Interviewer: The surface to be covered is a patch of strands and loops on a NUDIX domain-containing protein from Actinomycetes, and the binder is a 70-residue minibinder.

Target sequence: MSEPSSSSEVTPVIRQRVGAYGVLTREYAGARQLLLTRISPWDYGAGMWTLPGGGIDHGEHPDDGVRREFEEETSLRVHPVRPAVVTSLHVTDYNRAGVLEDFQGIGIVYFVEAEPGQDLDDLQILEQDSSTDAVEWINIDALGKTDRVLTNVAKAALTLLTAAPSAMR

Starting binder: MIKSAVLGKKKDPLSDVEYYALHIEFEDGSKVVASINPKLGIAIIEYYSPPPGFKLLEREVIRFKPVEEE

Computed backbone of the complex, before any changes:
């Protein structure tokens, strides 16, 4: 995916983005589920499944960013419990506009909890932007067995959820 | 068989560079997204499997001689 680094006539545009994402799980019908969203066909990573979340605004604390993005994409109000992992993606490639980008995406992944009094099956994408076109509870056991392609932050979440975390003591 | 085709003018939100996007959905749910910048002479063609997979199957970067719109 990334091209070998080589100095030449073309200088990529440097781009950096920080995003905040939430891991929300539940037990339902005997299965542990993870809440995921699907990226719109019009956006980078189209069709991939990712954690609810997105780019934080300038000056916004990542705690606030994950609350805001989570609600916009799922209608659920959540709060971060603790940071889980920081991810980094570094790719040099042409974007859809034909511009060569040297892109770094940093993801701050939180474990989150839903605030009480909400129906966890009542999922709505509140903002009709082009970035998210589906939201679903997905059985964690099924994620490794389906055709769903996961983003790096969603893969990181799956790794955390299938490991034996020391905090469980 | 093509189910729908939508052509629109897009702008990259980070660079403000404009381009054209053609989004073709086929009856089986597979999709082609073609992103074309005539001024830069670059097109990115993407082909996606049908839902629920919706997997990027092919991606091509095509370079051509830049053109000016009339």
């Amino acid at each position: 995916m990334s091209e070998p680094s080589s100095s030449s006539e073309v200088t990529p545009v440097i781009r950096q983005r920080v995003g905040a994402y939430g891991v929300l799980t539940r037990e339902y019908a005997g299965a542990r589920q993870l809440l995921l969203t699907r990226i719109s066909p019009w956006d980078y990573g189209a069709g991939m499944w990712t954690l609810p979340g997105g780019g934080i605004d300038h000056g916004e604390h990542p705690d606030d960013g994950v609350r805001r993005e989570f609600e916009e994409e799922t209608s659920l109000r959540v709060h971060p419990v603790r940071p889980a992992v920081v991810t980094s993606l570094h790719v040099t490639d042409y974007n859809r506009a034909g511009v060569l980008e040297d892109f770094q995406g940093i993801g701050i992944v939180y474990f989150v909890e839903a605030e009480p009094g909400q129906d966890l099956d009542d999922l709505q994408i509140l903002e009709q932007d082009s970035s998210t076109d589906a939201v679903e509870w997905i059985n964690i056991d099924a994620l490794g067995k389906t055709d769903r392609v996961l983003t790096n932050v969603a893969k990181a979440a799956l790794t955390l959820l299938t490991a034996a975390p020391s905090a469980m003591r | 068989m093509i189910k729908s085709a939508v052509l629109g003018k897009k702008k990259d939100p980070l660079s403000d560079v404009e381009y054209y996007a053609l989004h073709i959905e086929f009856e089986d749910g597979s999709k082609v997204v073609a992103s074309i910048n005539p001024k830069l002479g670059i097109a990115i063609i993407e082909y996606y499997s049908p839902p629920p997979g919706f997997k990027l199957l092919e991606r091509e970067v095509i370079r051509f001689k830049p053109v000016e719109e009339e």

How do they meet?

Designer: The binder lays its strands across the target's Pro41 and Trp42 and the stretch from Asp93 to Val99. All structures here, and all verdicts on whether binding rises, falls or holds, are computed rather than measured.

Interviewer: The opening round changes leucine 14 to aspartate, in a binder loop resting on the target's Arg15. Does it gain or lose affinity?

Designer: Neither; predicted affinity is conserved, so the starting design remains the current lead. The aspartate forms salt bridges with the target's Arg15 and Arg17, but exposed ion pairs may barely repay the cost of displacing water.

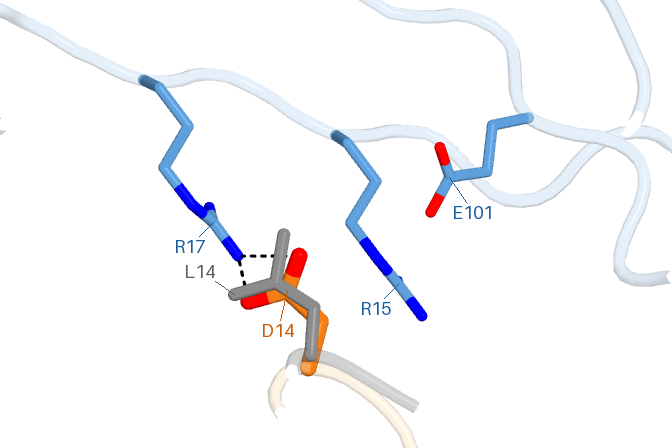
Leucine 14 to aspartate near the target's Arg15, Arg17 and Glu101, with the old side chain gray, the new one orange and target residues blue. Throughout, dashed lines are the polar contacts of just the one model drawn; the text counts only contacts that most of the models share.

Interviewer: Next is glycine 8 to arginine, at a first-strand position with no steady target contact. Does binding drop?

Designer: No, predicted binding climbs, and this becomes the current lead. Arg8 lies against the target's Trp42, plausibly because a flat, positive guanidinium group suits an aromatic face.

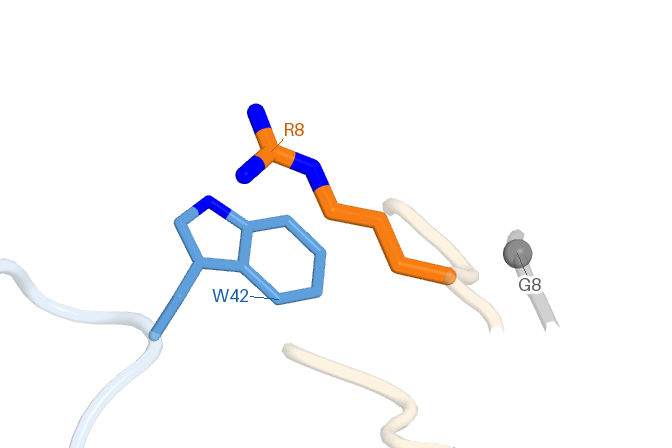
Glycine 8 to arginine beside the target's Trp42.

Interviewer: In the fourth strand, the binder's Ile42 contacts the target's Tyr94 and Gly98. Could isoleucine 42 to phenylalanine boost binding?

Designer: No, modelled binding stays level, and we keep isoleucine. The ring reaches the same partners. Binder residues Asp12 and Lys31 gain contacts while Ile44, Val61 and Arg63 lose interactions with the target's Tyr94, perhaps an even trade.

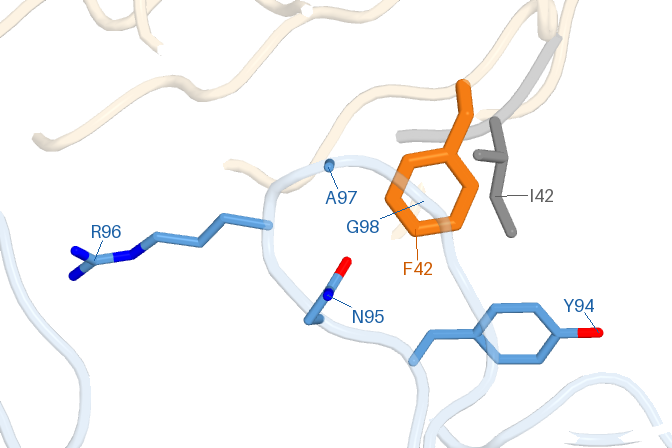
Isoleucine 42 to phenylalanine near the target's Tyr94 and Gly98.

Interviewer: Take valine 33 to aspartate with arginine 63 to valine. The valine grazes the target's Arg96, and the arginine hydrogen-bonds to its Tyr94. Should this pair be avoided?

Designer: Yes, predicted binding drops sharply, with no reliable bound arrangement emerging. Losing the hydrogen bond could matter, as could putting aspartate, a poor strand former, into the sheet. Neither edit can be blamed alone.

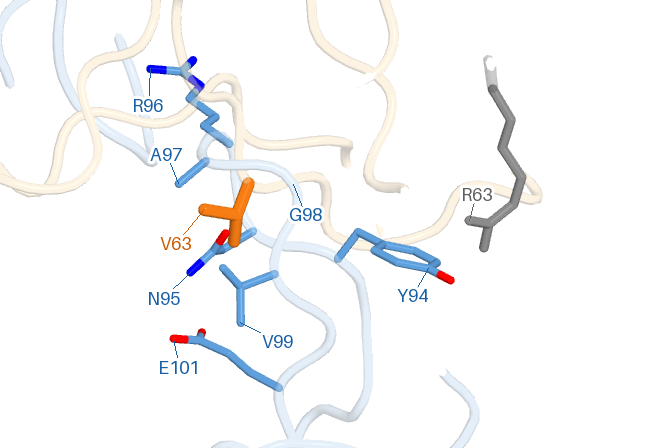
Arginine 63 to valine, overlaid on the earlier design's pose, near the target's Tyr94 and Asn95.

Interviewer: The binder's second-strand Tyr19 sits against the target's Arg96 and Ala97. Does tyrosine 19 to tryptophan gain or lose affinity?

Designer: It loses predicted affinity, so tyrosine stays. Tryptophan keeps both partners and even hydrogen-bonds to the Arg96 backbone, so the contacts don't explain the loss.

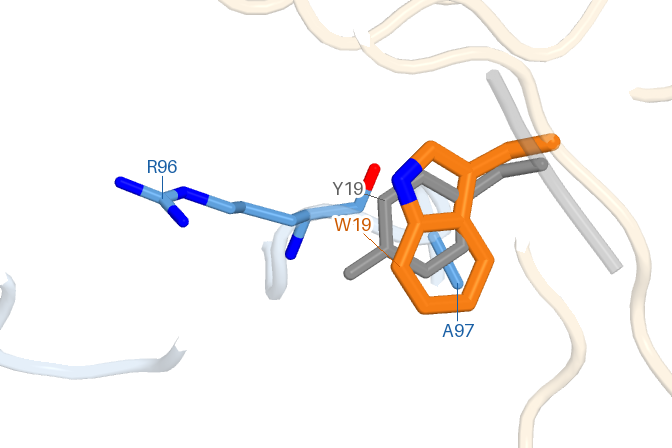
Tyrosine 19 to tryptophan beside the target's Arg96 and Ala97.

Interviewer: Now arginine 8 to histidine, with proline 52 to lysine. The arginine covers the target's Trp42, while the loop proline brushes its Asp147 and Arg148. Does binding drop?

Designer: Yes, it is predicted to drop, and both edits are discarded. His8 still meets Trp42 and Lys52 pairs with Asp147, but the binder's Leu40 leaves the target's Gly98. Histidine's weaker charge or a loosened loop could be responsible.

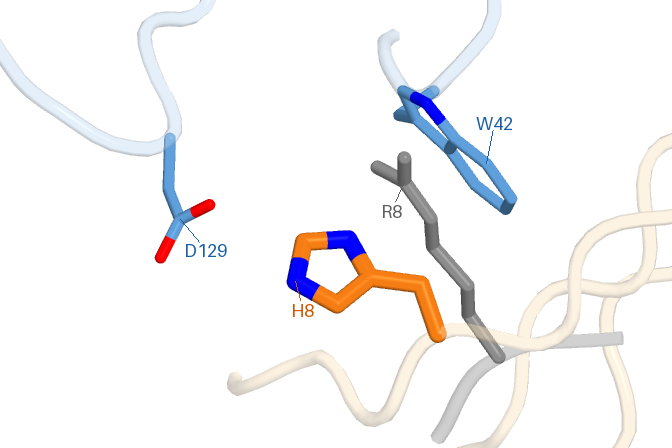
Arginine 8 to histidine near the target's Trp42 and Asp129.

Interviewer: Could lysine 65 to glutamine boost binding? That loop residue has no lasting contact with the target.

Designer: No, computed binding stays level, and lysine remains. Glutamine finds no steady partner either, and the binder's Ile44 slips off the target's Tyr94 without evident cost.

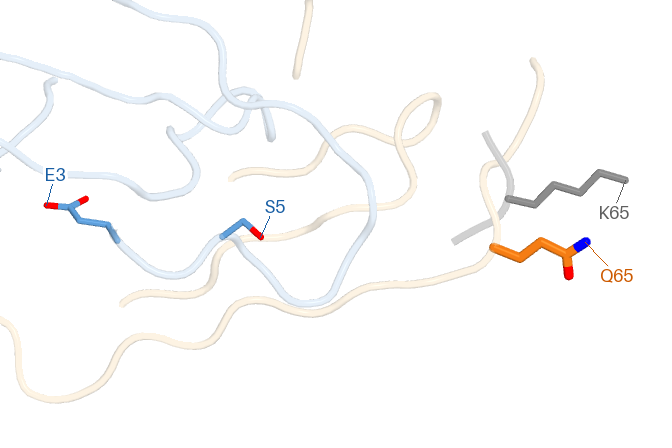
Lysine 65 to glutamine, with the target's Glu3 and Ser5.

Interviewer: The binder's Phe54, in a loop, rests on the target's Gly47. Should phenylalanine 54 to leucine be avoided?

Designer: Not necessarily; it's predicted to be neutral, though we retain phenylalanine. Leucine also covers Gly47, and the binder's Tyr48 reaches the target's Ala46. A nonpolar side chain seems sufficient here.

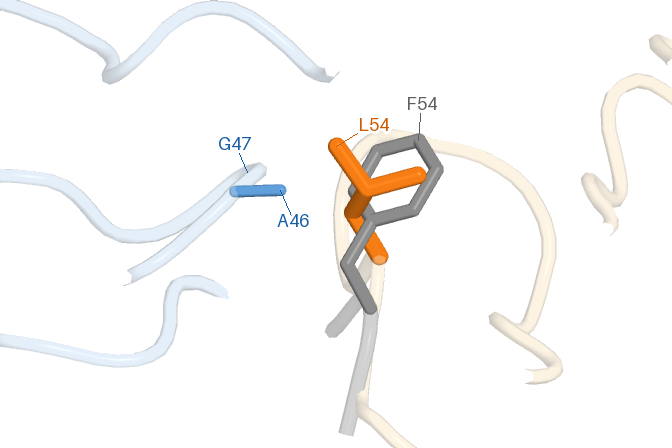
Phenylalanine 54 to leucine beside the target's Ala46 and Gly47.

Interviewer: In the fifth strand, the binder's Arg59 forms a salt bridge with the target's Asp93 and a hydrogen bond to its Tyr94 backbone. Does arginine 59 to alanine gain or lose affinity?

Designer: It loses a great deal of predicted affinity, and the complex no longer settles convincingly. Alanine can make neither interaction, which suggests the arginine is an anchor.

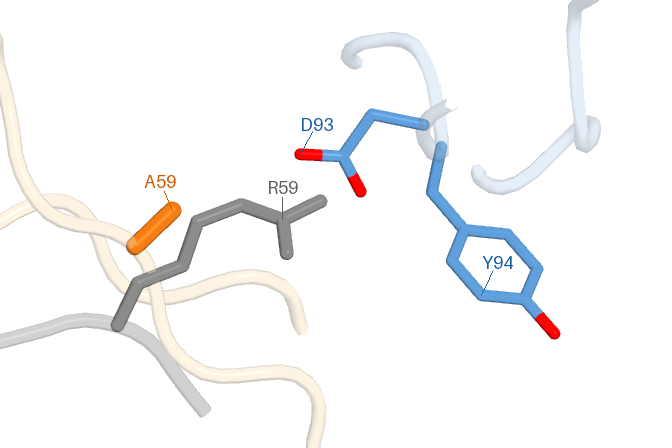
Arginine 59 to alanine near the target's Asp93 and Tyr94.

Interviewer: With arginine 59 to leucine, a bulkier residue replaces that same link to Asp93 and Tyr94. Does binding drop?

Designer: Yes, steeply in the prediction, again without a trustworthy pose. Nonpolar bulk is no substitute, so the charged, hydrogen-bonding tip probably matters. Arginine stays.

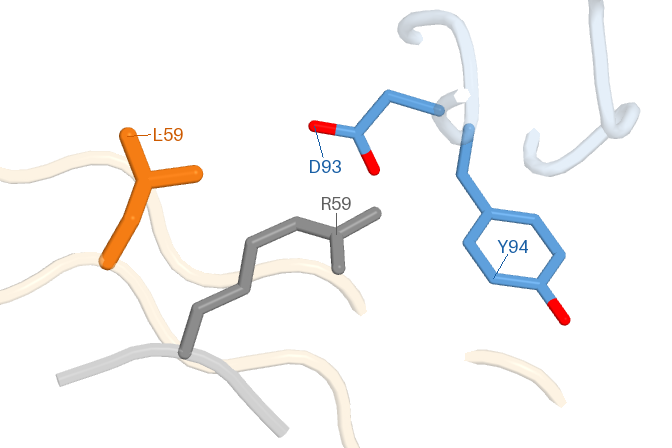
Arginine 59 to leucine near the target's Asp93 and Tyr94.

Interviewer: Two loop edits come together: aspartate 12 to phenylalanine and valine 17 to threonine. The aspartate touches the target's Ala97, close to the like-charged Glu101; the valine touches Ala97 and Val99. Could they boost binding?

Designer: No, they are predicted to reduce it, and neither is kept. Phe12 removes the like-charge pairing and lies on the target's Asn95 and Ala97, but Thr17 loses Val99. That lost nonpolar contact may be the cost, though the edits aren't separated.

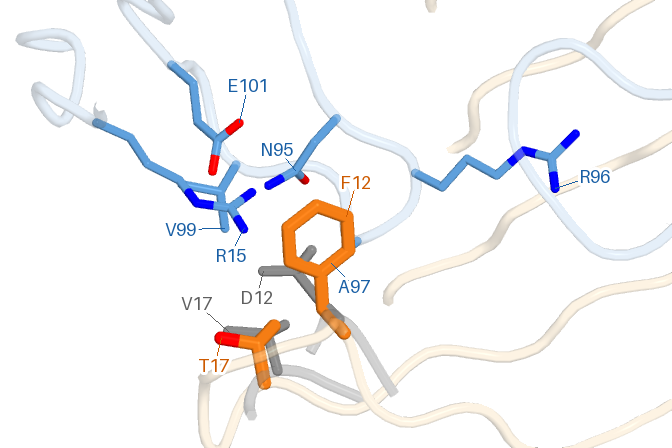
Aspartate 12 to phenylalanine and valine 17 to threonine near the target's Asn95, Ala97, Val99 and Glu101.

Interviewer: Consider histidine 23 to leucine with valine 33 to isoleucine, on neighboring strands. The histidine contacts the target's Pro41 and Trp42 and hydrogen-bonds to the Pro41 backbone; the valine only skims Arg96. Should these be avoided?

Designer: No, they boost predicted binding, and both enter the current lead. Leu23 keeps both partners without the hydrogen bond, Ile33 reaches Pro41 and Arg96, and the binder's Tyr48 meets the target's Ala46. Fuller hydrophobic packing is a likely reason, with credit belonging to the pair.

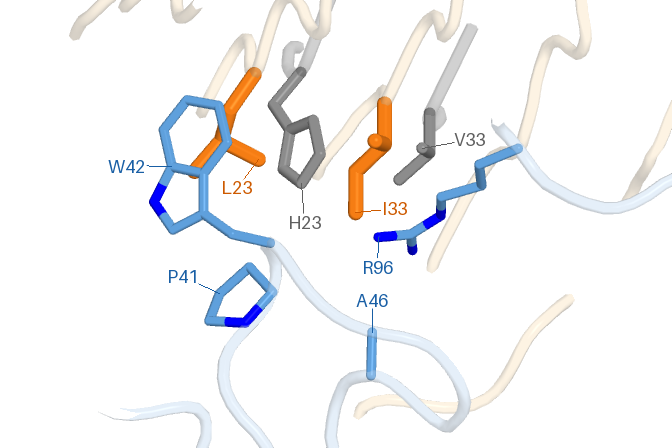
Histidine 23 to leucine and valine 33 to isoleucine near the target's Pro41, Trp42 and Arg96.

Interviewer: The binder's loop residue Gly53 hardly reaches the target's Asp147 and Val149. Does glycine 53 to serine gain or lose affinity?

Designer: Neither; modelled affinity is conserved, and glycine stays. Serine leans on Asp147, apparently too small a contact to matter.

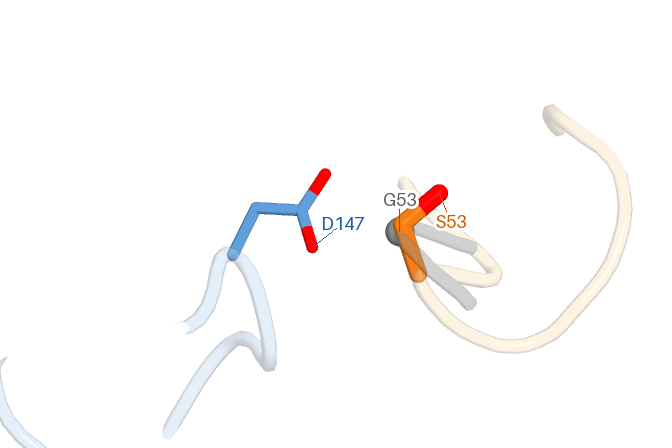
Glycine 53 to serine beside the target's Asp147.

Interviewer: This round pairs tyrosine 19 to phenylalanine with lysine 31 to phenylalanine. The tyrosine lies on the target's Arg96 and Ala97; the third-strand lysine has no regular partner. Does binding drop?

Designer: No, it holds steady in the prediction, and neither edit is adopted. Phe19 keeps both contacts, hinting that the hydroxyl is dispensable. Phe31 reaches the target's Pro41, but the binder's Ile33 and Phe54 shift off it, so packing seems merely redistributed.

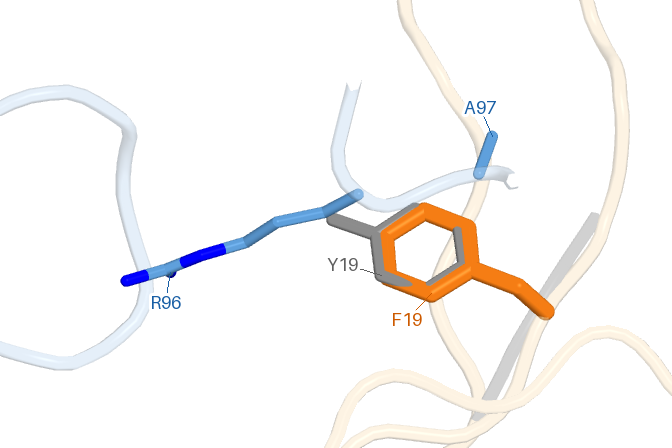
Tyrosine 19 to phenylalanine beside the target's Arg96 and Ala97.

Interviewer: Could arginine 8 to methionine, at the position covering the target's Trp42, boost binding?

Designer: No, it is expected to reduce binding. Methionine still touches Trp42, so contact alone seems insufficient. Arginine probably adds a cation–pi attraction.

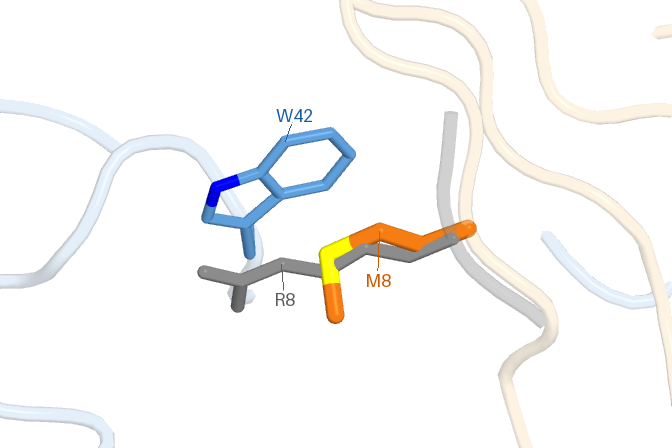
Arginine 8 to methionine beside the target's Trp42.

Interviewer: Should arginine 8 to glutamate, facing that same tryptophan, be avoided?

Designer: Yes, predicted binding falls heavily, and arginine stays. Glutamate also reaches Trp42, but a negative charge suits an electron-rich ring poorly. Positive ranking above neutral, and neutral above negative, fits the cation–pi reading.

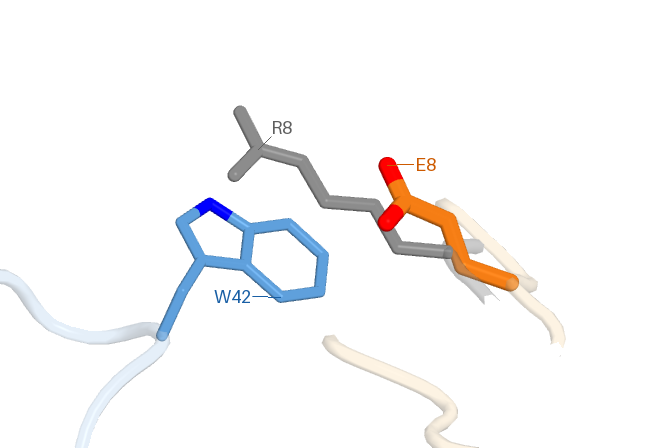
Arginine 8 to glutamate beside the target's Trp42.

Interviewer: In the current lead, Phe54 covers the target's Pro41, Ala46 and Gly47. Does phenylalanine 54 to lysine gain or lose affinity?

Designer: It loses predicted affinity by a wide margin and is rejected. Lysine gives up that packing and brings positive charge near the target's Arg38. Since leucine was tolerated, lost hydrophobicity and repulsion are likelier causes than the missing ring.

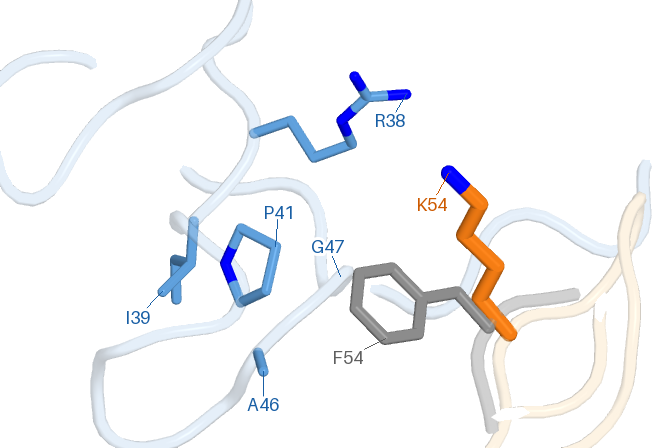
Phenylalanine 54 to lysine near the target's Arg38, Pro41, Ala46 and Gly47.

Interviewer: In the same loop, Pro51 makes no consistent target contact. Does binding drop with proline 51 to aspartate?

Designer: No, computed binding climbs, making this the current lead. Asp51 forms a salt bridge with the target's Arg38, and the binder's Phe54 now rests on that arginine too. Complementary charge and added packing probably both help.

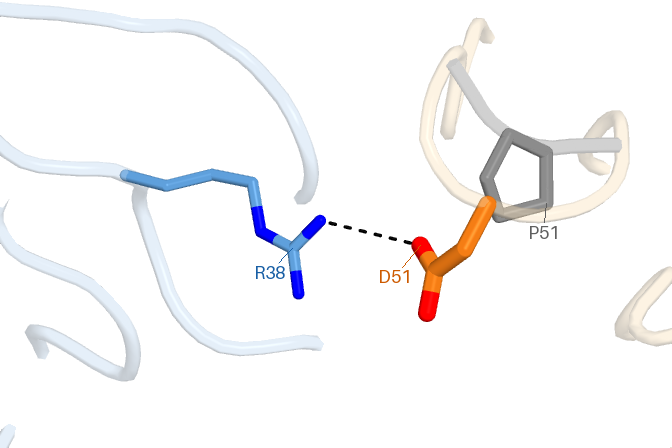
Proline 51 to aspartate beside the target's Arg38.

Interviewer: The binder's Leu14 still lies against the target's Arg15. Could leucine 14 to tyrosine boost binding?

Designer: Yes, it is predicted to, and the edit is kept. Tyr14 contacts both Arg15 and the target's Phe103, while the binder's Asp12 gains a salt bridge to Arg15 and a hydrogen bond to the target's Asn95. The ring may span a surface that leucine and aspartate cannot, settling the loop.

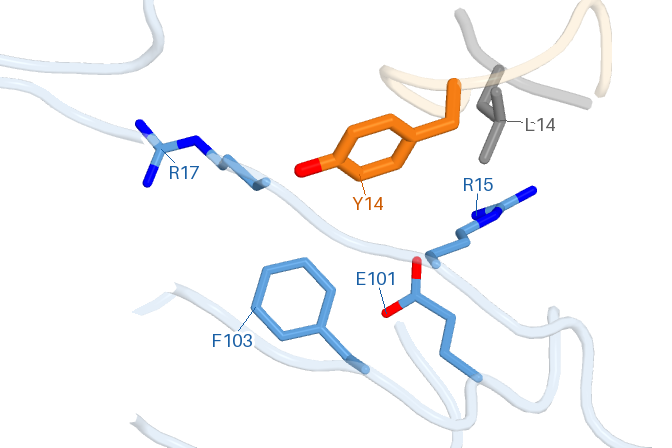
Leucine 14 to tyrosine near the target's Arg15 and Phe103.

Interviewer: Which design comes out best overall?

Designer: That one, with predicted binding far above the start and a confidently modelled interface. It carries glycine 8 to arginine, leucine 14 to tyrosine, histidine 23 to leucine, valine 33 to isoleucine and proline 51 to aspartate.

Final binder: MIKSAVLRKKKDPYSDVEYYALLIEFEDGSKVIASINPKLGIAIIEYYSPDPGFKLLEREVIRFKPVEEE

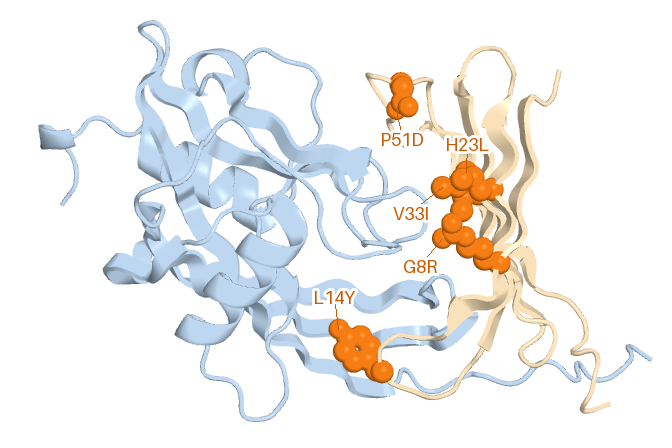
The whole final complex, with the target pale blue, the binder pale orange and side chains that differ from the start as orange spheres.

Interviewer: What does this target want from a binder?

Designer: The predictions favor arginine at binder position 59, facing the target's Asp93 and Tyr94, and at position 8, against its Trp42. They favor leucine and isoleucine together at 23 and 33 over the target's Pro41, tyrosine at 14 against its Arg15 and Phe103, and aspartate at 51 with a hydrophobic residue at 54 near its Arg38. The target's central stretch is held by the binder's Val17, Tyr19, Glu46 and Arg63, though their individual worth is less certain.

The predictions argue against alanine or leucine at 59, methionine and especially glutamate at 8, lysine at 54 and tryptophan at 19. An extra salt bridge or hydrogen bond does not by itself guarantee better predicted binding.